Interviewer: What is the target, and where does the binder sit?

Designer: It is phosphoheptose isomerase from Verrucomicrobiota. A 63-residue helical minibinder lies against one of its helices and the neighbouring loops and strands. The structures and binding effects described here may be plausible, but they are predictions, not measurements.

Interviewer: The target sequence is: MSASESIEFNQLITDATRAIETVRELEPACLDAVGLIETTLKFGGKVMACGNGGSAADASHFTTELLCRFENDRRALAAIALTQDGGFMTACGNDYSFEDLFSRQIDGLGREGDVLVVMSTSGNSPNVIKAIHSAKHLGVKTIALLGRDGGNAKGLADVELIVPVRSTARIQEGHKVIIHILCRLLEKRLFG

The starting binder is: FSISLLKTPAGRRRLRRAFNAYILGRHKESAVEGVRDAARLLASFSEEERAAIRRLYEEFRAL

Folding the sequences together gives this model.
């Protein structure tokens, strides 16, 4: 391993640690998010989640932790990622637009009392912004995991969790920590 | 408000709205439209109703 590669390796660890430490400042917003999701699930609603690229993987990861399990053996929790139906995504992209990818699913599947969790490192993805607007029109509560300065999505969701660093990868590392915190706290509130 | 509202769909919707208003409405200085709406809804309840909502929310969390 060259000295240059060793320096880069260690800098990446340092950057990740810094991004994760920013999550400490998000505790009040995280607890609000937990409260909204807990309320939704106990009243018989569902969690919907979406994002693009690596954030699509994070959305699917989050809903898997709820629907399947996280750390405890317990009943399935109502959660669906809007990022998994390839047939829908190609049809919507072909017949309407990529911008409609999440909002169209929310329009069809969303019900008042549900909650939408969006994930966008830039906060500028048009399909994410449109998803928030569709959710709000339906009375679906919104939680946004964002990065940088929050982008054009800032101020739109009911709860915002902004990891205030520039790197997409470092933001997503912070988002993953947030996802696991939410899952753990939800399991504790719902099942003890 | 009472936990008996959980017995009907309309009652559940009313309780859910009240709990969401309690969660978000505490942030009265927020610029976020949905948070301001929650704060207005929370303020529209009497002091007794707000105390009951808070109490019921904590009880509901324990279920």
């Amino acid at each position: 391993m060259s000295a240059s590669e060793s320096i880069e390796f260690n800098q990446l660890i340092t950057d990740a640690t810094r991004a994760i430490e920013t999550v400490r400042e998000l505790e009040p917003a995280c607890l609000d998010a937990v409260g909204l999701i807990e309320t939704t699930l106990k009243f018989g609603g569902k969690v919907m989640a979406c994002g693009n690229g690596g954030s699509a993987a994070d959305a699917s990861h989050f809903t898997t932790e709820l629907l399947c399990r996280f750390e405890n053996d317990r009943r399935a929790l109502a959660a669906i990622a809007l990022t998994q139906d390839g047939g829908f995504m190609t049809a919507c992209g072909n017949d309407y637009s990529f911008e409609d990818l999440f909002s169209r699913q929310i329009d069809g599947l969303g019900r008042e009392g549900d909650v939408l969790v969006v994930m966008s490192t830039s906060g500028n993805s048009p399909n994410v912004i449109k998803a928030i607007h569709s959710a709000k029109h339906l009375g679906v509560k919104t939680i946004a995991l964002l990065g940088r300065d929050g982008g054009n999505a800032k101020g739109l969701a009911d709860v915002e969790l902004i990891v205030p660093v520039r790197s997409t990868a470092r933001i997503q590392e912070g988002h993953k920590v947030i996802i696991h915190i939410l899952c753990r706290l939800l399991e504790k509130r719902l099942f003890g | 408000f009472s936990i008996s509202l959980l017995k009907t769909p309309a009652g559940r919707r009313r309780l859910r709205r009240a709990f969401n208003a309690y969660i978000l409405g505490r942030h009265k200085e927020s610029a976020v439209e949905g948070v301001r709406d929650a704060a207005r809804l929370l303020a529209s309840f009497s002091e007794e109703e707000r105390a009951a909502i808070r109490r019921l929310y904590e009880e509901f969390r324990a279920l």

What holds them together?

Designer: Binder residues L6, R12, L15, R16, F19 and F60 surround target F43. Binder N20, I23 and L24 cover target L36, while R26 and R61 form salt bridges with target D32 and E38, respectively.

Interviewer: What comes of R to V at position 12, H to Q at position 27 and F to L at position 60?

Designer: Predicted affinity is much lower than for the start. Binder R12 and F60 normally touch target F43, and H27 hydrogen-bonds to target D32. Smaller side chains may leave F43 exposed, but this mutant has no reliable pose, and the substitutions cannot be judged separately.

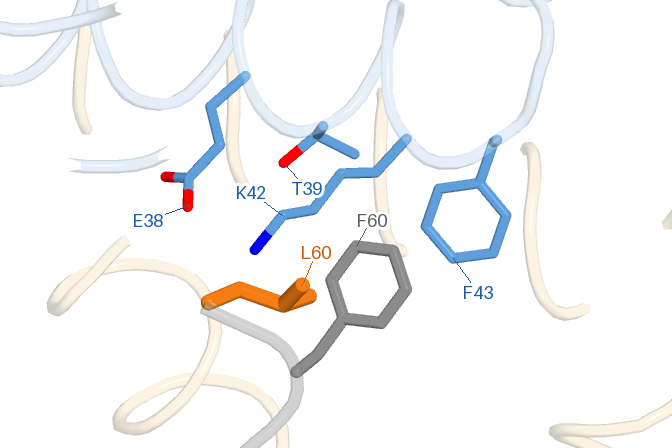
F to L at position 60, overlaid on the earlier pose, with the old side chain gray, the new one orange and target residues, including K42 and F43, blue. Only one of the repeated predictions is pictured each time, with dashes for its possible hydrogen bonds; some don't hold up in repeat predictions, and the text doesn't count them.

Interviewer: And F to L at position 19?

Designer: That lowers predicted affinity. F19, in the binder's second helix, rests against target F43. The mutant's placement is uncertain, but leucine is also hydrophobic, so the ring's size or shape probably matters.

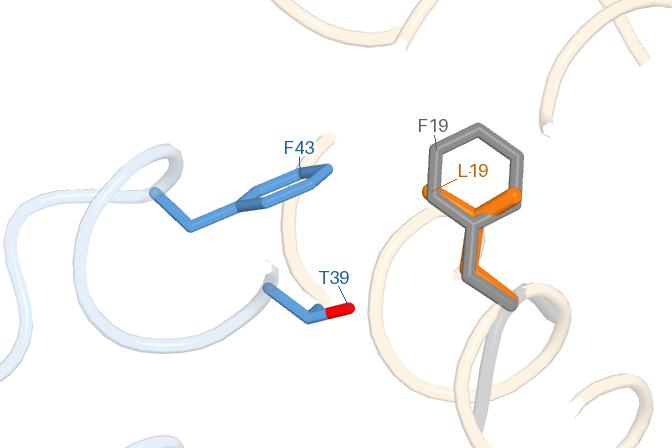
F to L at position 19, beside target T39 and F43.

Interviewer: What about G to F at position 34?

Designer: Predicted affinity is far lower. This third-helix glycine just grazes target K136 and D158. A bulky ring may not fit there, though no dependable pose emerges to confirm it.

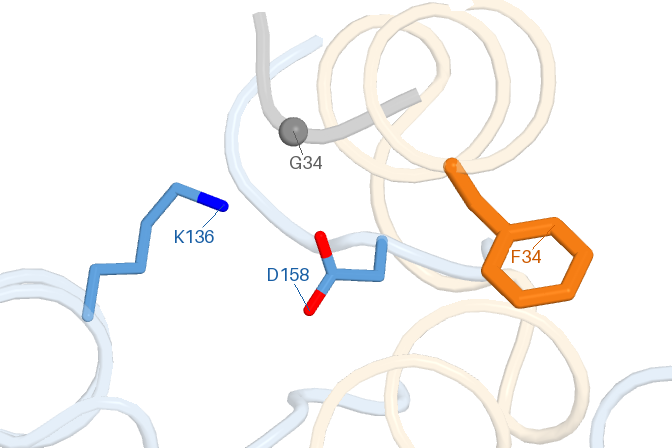
G to F at position 34, overlaid on the earlier pose near target K136 and D158.

Interviewer: How do H to N at position 27 and V to T at position 32 fare?

Designer: Predicted affinity is higher, making this the running best. In the binder's loop, N27 keeps histidine's hydrogen bond to target D32. Threonine retains valine's packing against target G155 and D158, reaches E160 and adds a hydrogen bond to the D158 backbone. That may outweigh the loss of binder R26's salt bridge, although either substitution could be responsible.

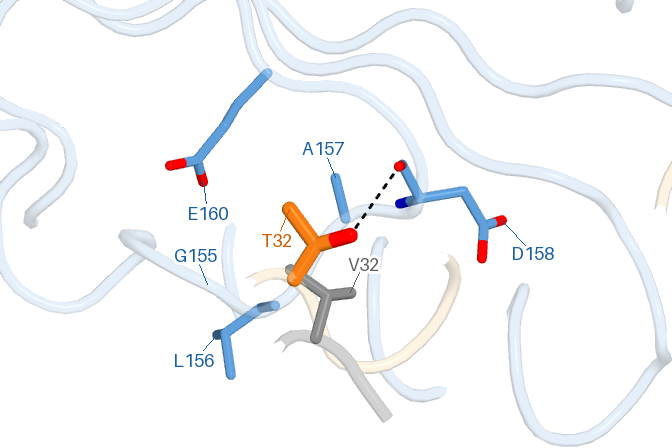
V to T at position 32, beside target G155, D158 and E160.

Interviewer: From there, L to A at position 15, R to A at position 16 and F to M at position 19?

Designer: The mutant has much lower predicted affinity. All three original residues contact target F43, and R16 also pairs with target E112. No convincing pose remains, plausibly because so much of the pocket around F43 is removed.

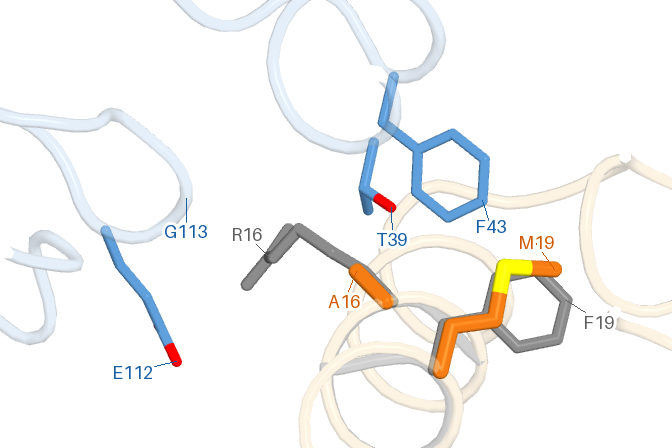
R to A at position 16 and F to M at position 19, near target F43 and E112.

Interviewer: Take R to Y at position 12, I to R at position 23 and Y to N at position 57.

Designer: Predicted affinity ends up far lower. Binder R12 contacts target F43, I23 lies over target G35 and L36, and Y57 skims the same helix. Burying a charge at position 23 could be costly, but the new contacts are unresolved.

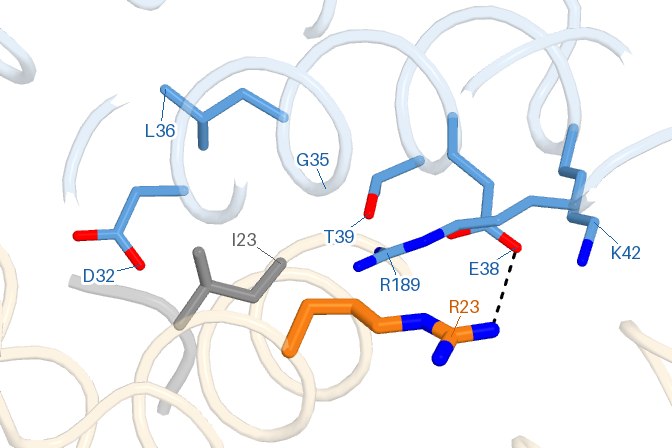
I to R at position 23, facing target D32, G35 and L36.

Interviewer: What of R to F at position 16 with F to Q at position 60?

Designer: Together they give much lower predicted affinity, with no trustworthy placement. Phenylalanine cannot replace R16's salt bridge to target E112, and glutamine lacks the ring that F60 lays against target K42 and F43. Either loss might matter.

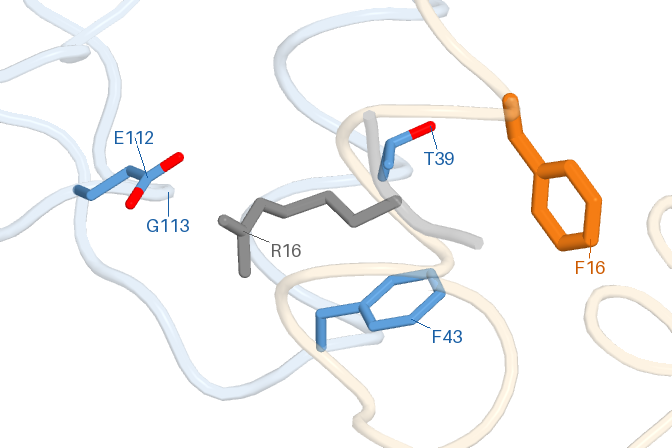
R to F at position 16, overlaid on the earlier pose near target F43 and E112.

Interviewer: And T to V at position 32 with R to Y at position 61?

Designer: Predicted affinity is much lower, and the pose is uncertain. Valine lacks threonine's hydroxyl beside target D158, while tyrosine cannot form R61's salt bridge with target E38. The starting binder accommodates valine, so I suspect position 61, without proof.

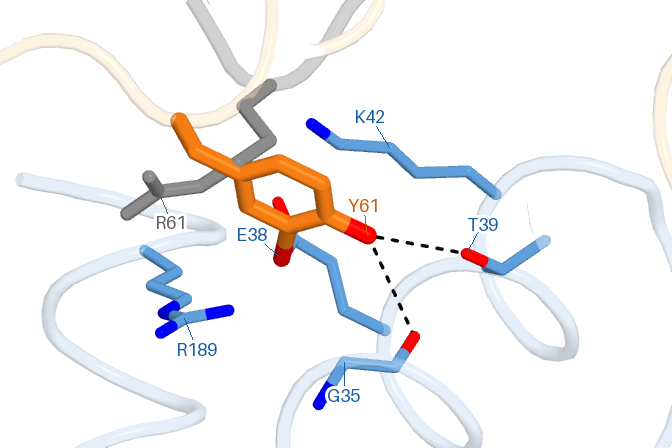
R to Y at position 61, near target E38, K42 and R189.

Interviewer: What does N to L at position 20 do?

Designer: It makes predicted affinity far lower. Binder N20 sits against target L36 and K141. Leucine is similar in size but yields no reliable pose, suggesting that a polar amide better suits this spot beside a lysine.

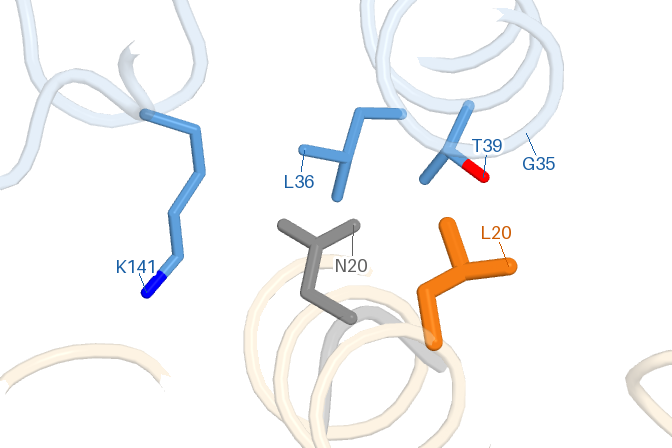
N to L at position 20, overlaid on the earlier pose near target L36 and K141.

Interviewer: Consider L to F at positions 6 and 15, plus R to H at position 26.

Designer: Much lower predicted affinity results. Both leucines touch target F43, whereas binder R26 has no lasting contact in the running best. Larger rings might crowd F43, but the mutant cannot be placed with confidence.

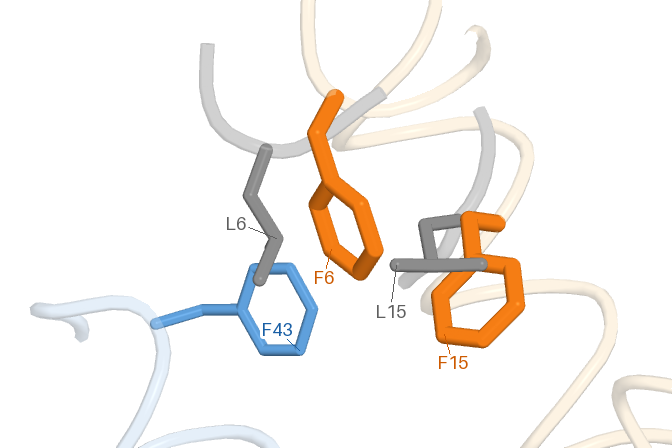
L to F at positions 6 and 15, overlaid on the earlier pose around target F43.

Interviewer: How about I to L at position 3, V to A at position 35 and A to K at position 62?

Designer: Predicted affinity is higher, and all three enter the running best. Position 3 makes no stable contact either way, position 35 loses a faint touch with target D158, and K62 brushes target K42. These contacts do not explain the gain.

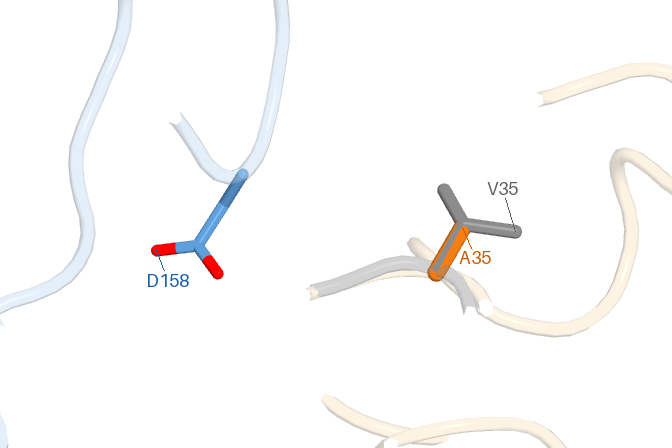
V to A at position 35, near target D158.

Interviewer: Then T to R at position 32, E to R at position 33 and E to P at position 47?

Designer: This mutant's predicted affinity is lower. Binder R32 keeps the hydrogen bond to target D158, and both it and R26 gain salt bridges to target D32. However, replacing binder E33 loses a salt bridge to target K136 and a backbone hydrogen bond to G155. Putting arginine near that lysine may outweigh the gains. Position 47 stays off the interface, though proline could affect its helix.

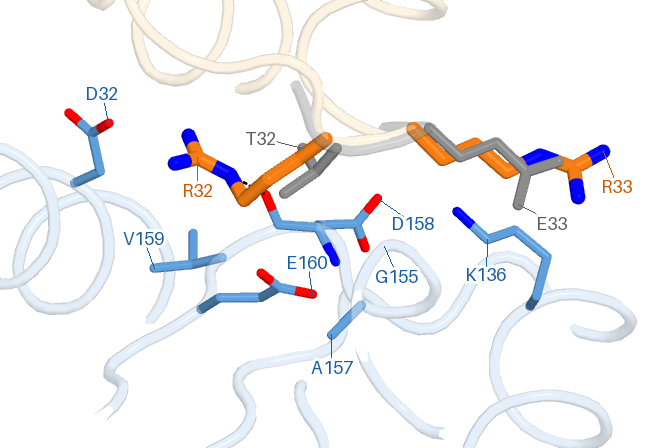
T to R at position 32 and E to R at position 33, near target D32, K136 and D158.

Interviewer: And D to E at position 37?

Designer: Predicted affinity is essentially unchanged, so the running best stands. Aspartate has no persistent contact, and the longer glutamate only grazes target K136. Binder R13 also comes to touch target E112, without evident benefit.

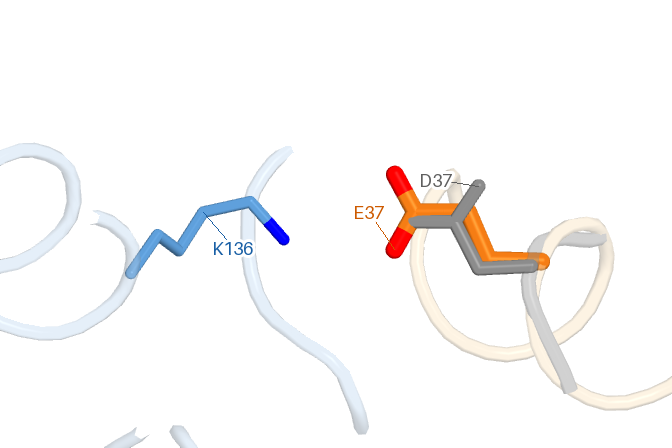
D to E at position 37, near target K136.

Interviewer: What follows from R to M at position 12, L to R at position 15 and E to D at position 33?

Designer: Predicted affinity comes out lower. Positions 12 and 15 still touch target F43, but methionine loses R12's hydrogen bond to its backbone. The shorter D33 keeps the backbone bond to target G155 but loses the K136 salt bridge. Those losses may contribute, despite a new contact between binder F60 and target T39.

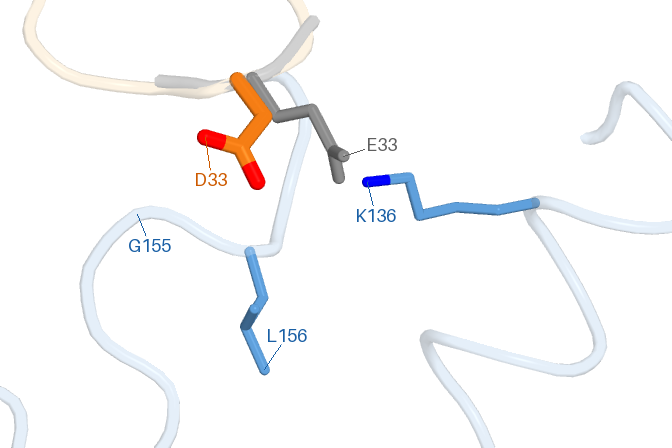
E to D at position 33, beside target K136 and G155.

Interviewer: What about L to A at position 56?

Designer: Higher predicted affinity makes this the running best. Neither side chain at this fourth-helix position steadily touches the target, so the contacts offer no explanation.

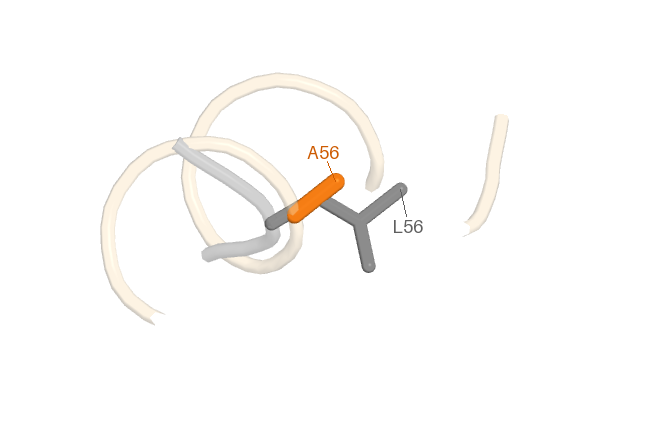
L to A at position 56, with no target residue close enough to draw.

Interviewer: Which design is best overall?

Designer: That one, with far higher predicted affinity than the start. It carries forward L3, N27, T32, A35, A56 and K62, and reads: FSLSLLKTPAGRRRLRRAFNAYILGRNKESATEGARDAARLLASFSEEERAAIRRAYEEFRKL

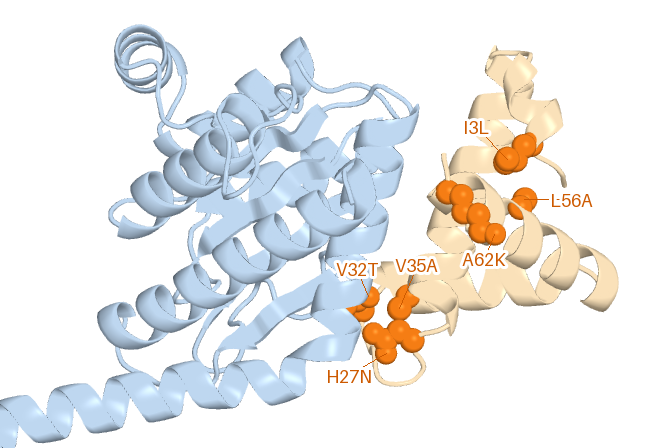
The final complex, with the target pale blue, the binder pale orange and side chains that differ from the start as orange spheres.

Interviewer: So what does this target want from a binder?

Designer: The predictions favor enclosing target F43 with binder leucines at 6 and 15, phenylalanines at 19 and 60, and arginines at 12 and 16, which combine packing with polar bonds. Over target L36, they favor polar N20 beside hydrophobic I23 and L24. Around that core, binder R13, R16 and R17 pair with target E112, and R61 with target E38. Small polar residues at binder positions 27 and 32 supply hydrogen bonds, and glutamate seems preferred at 33.

Single substitutions argue against bulk at 34 and leucine at 19 or 20. Combined ones suggest, less firmly, avoiding charge at 23, removal of the salt bridges to target E38 and E112, and either hollowing out or overfilling the pocket around target F43.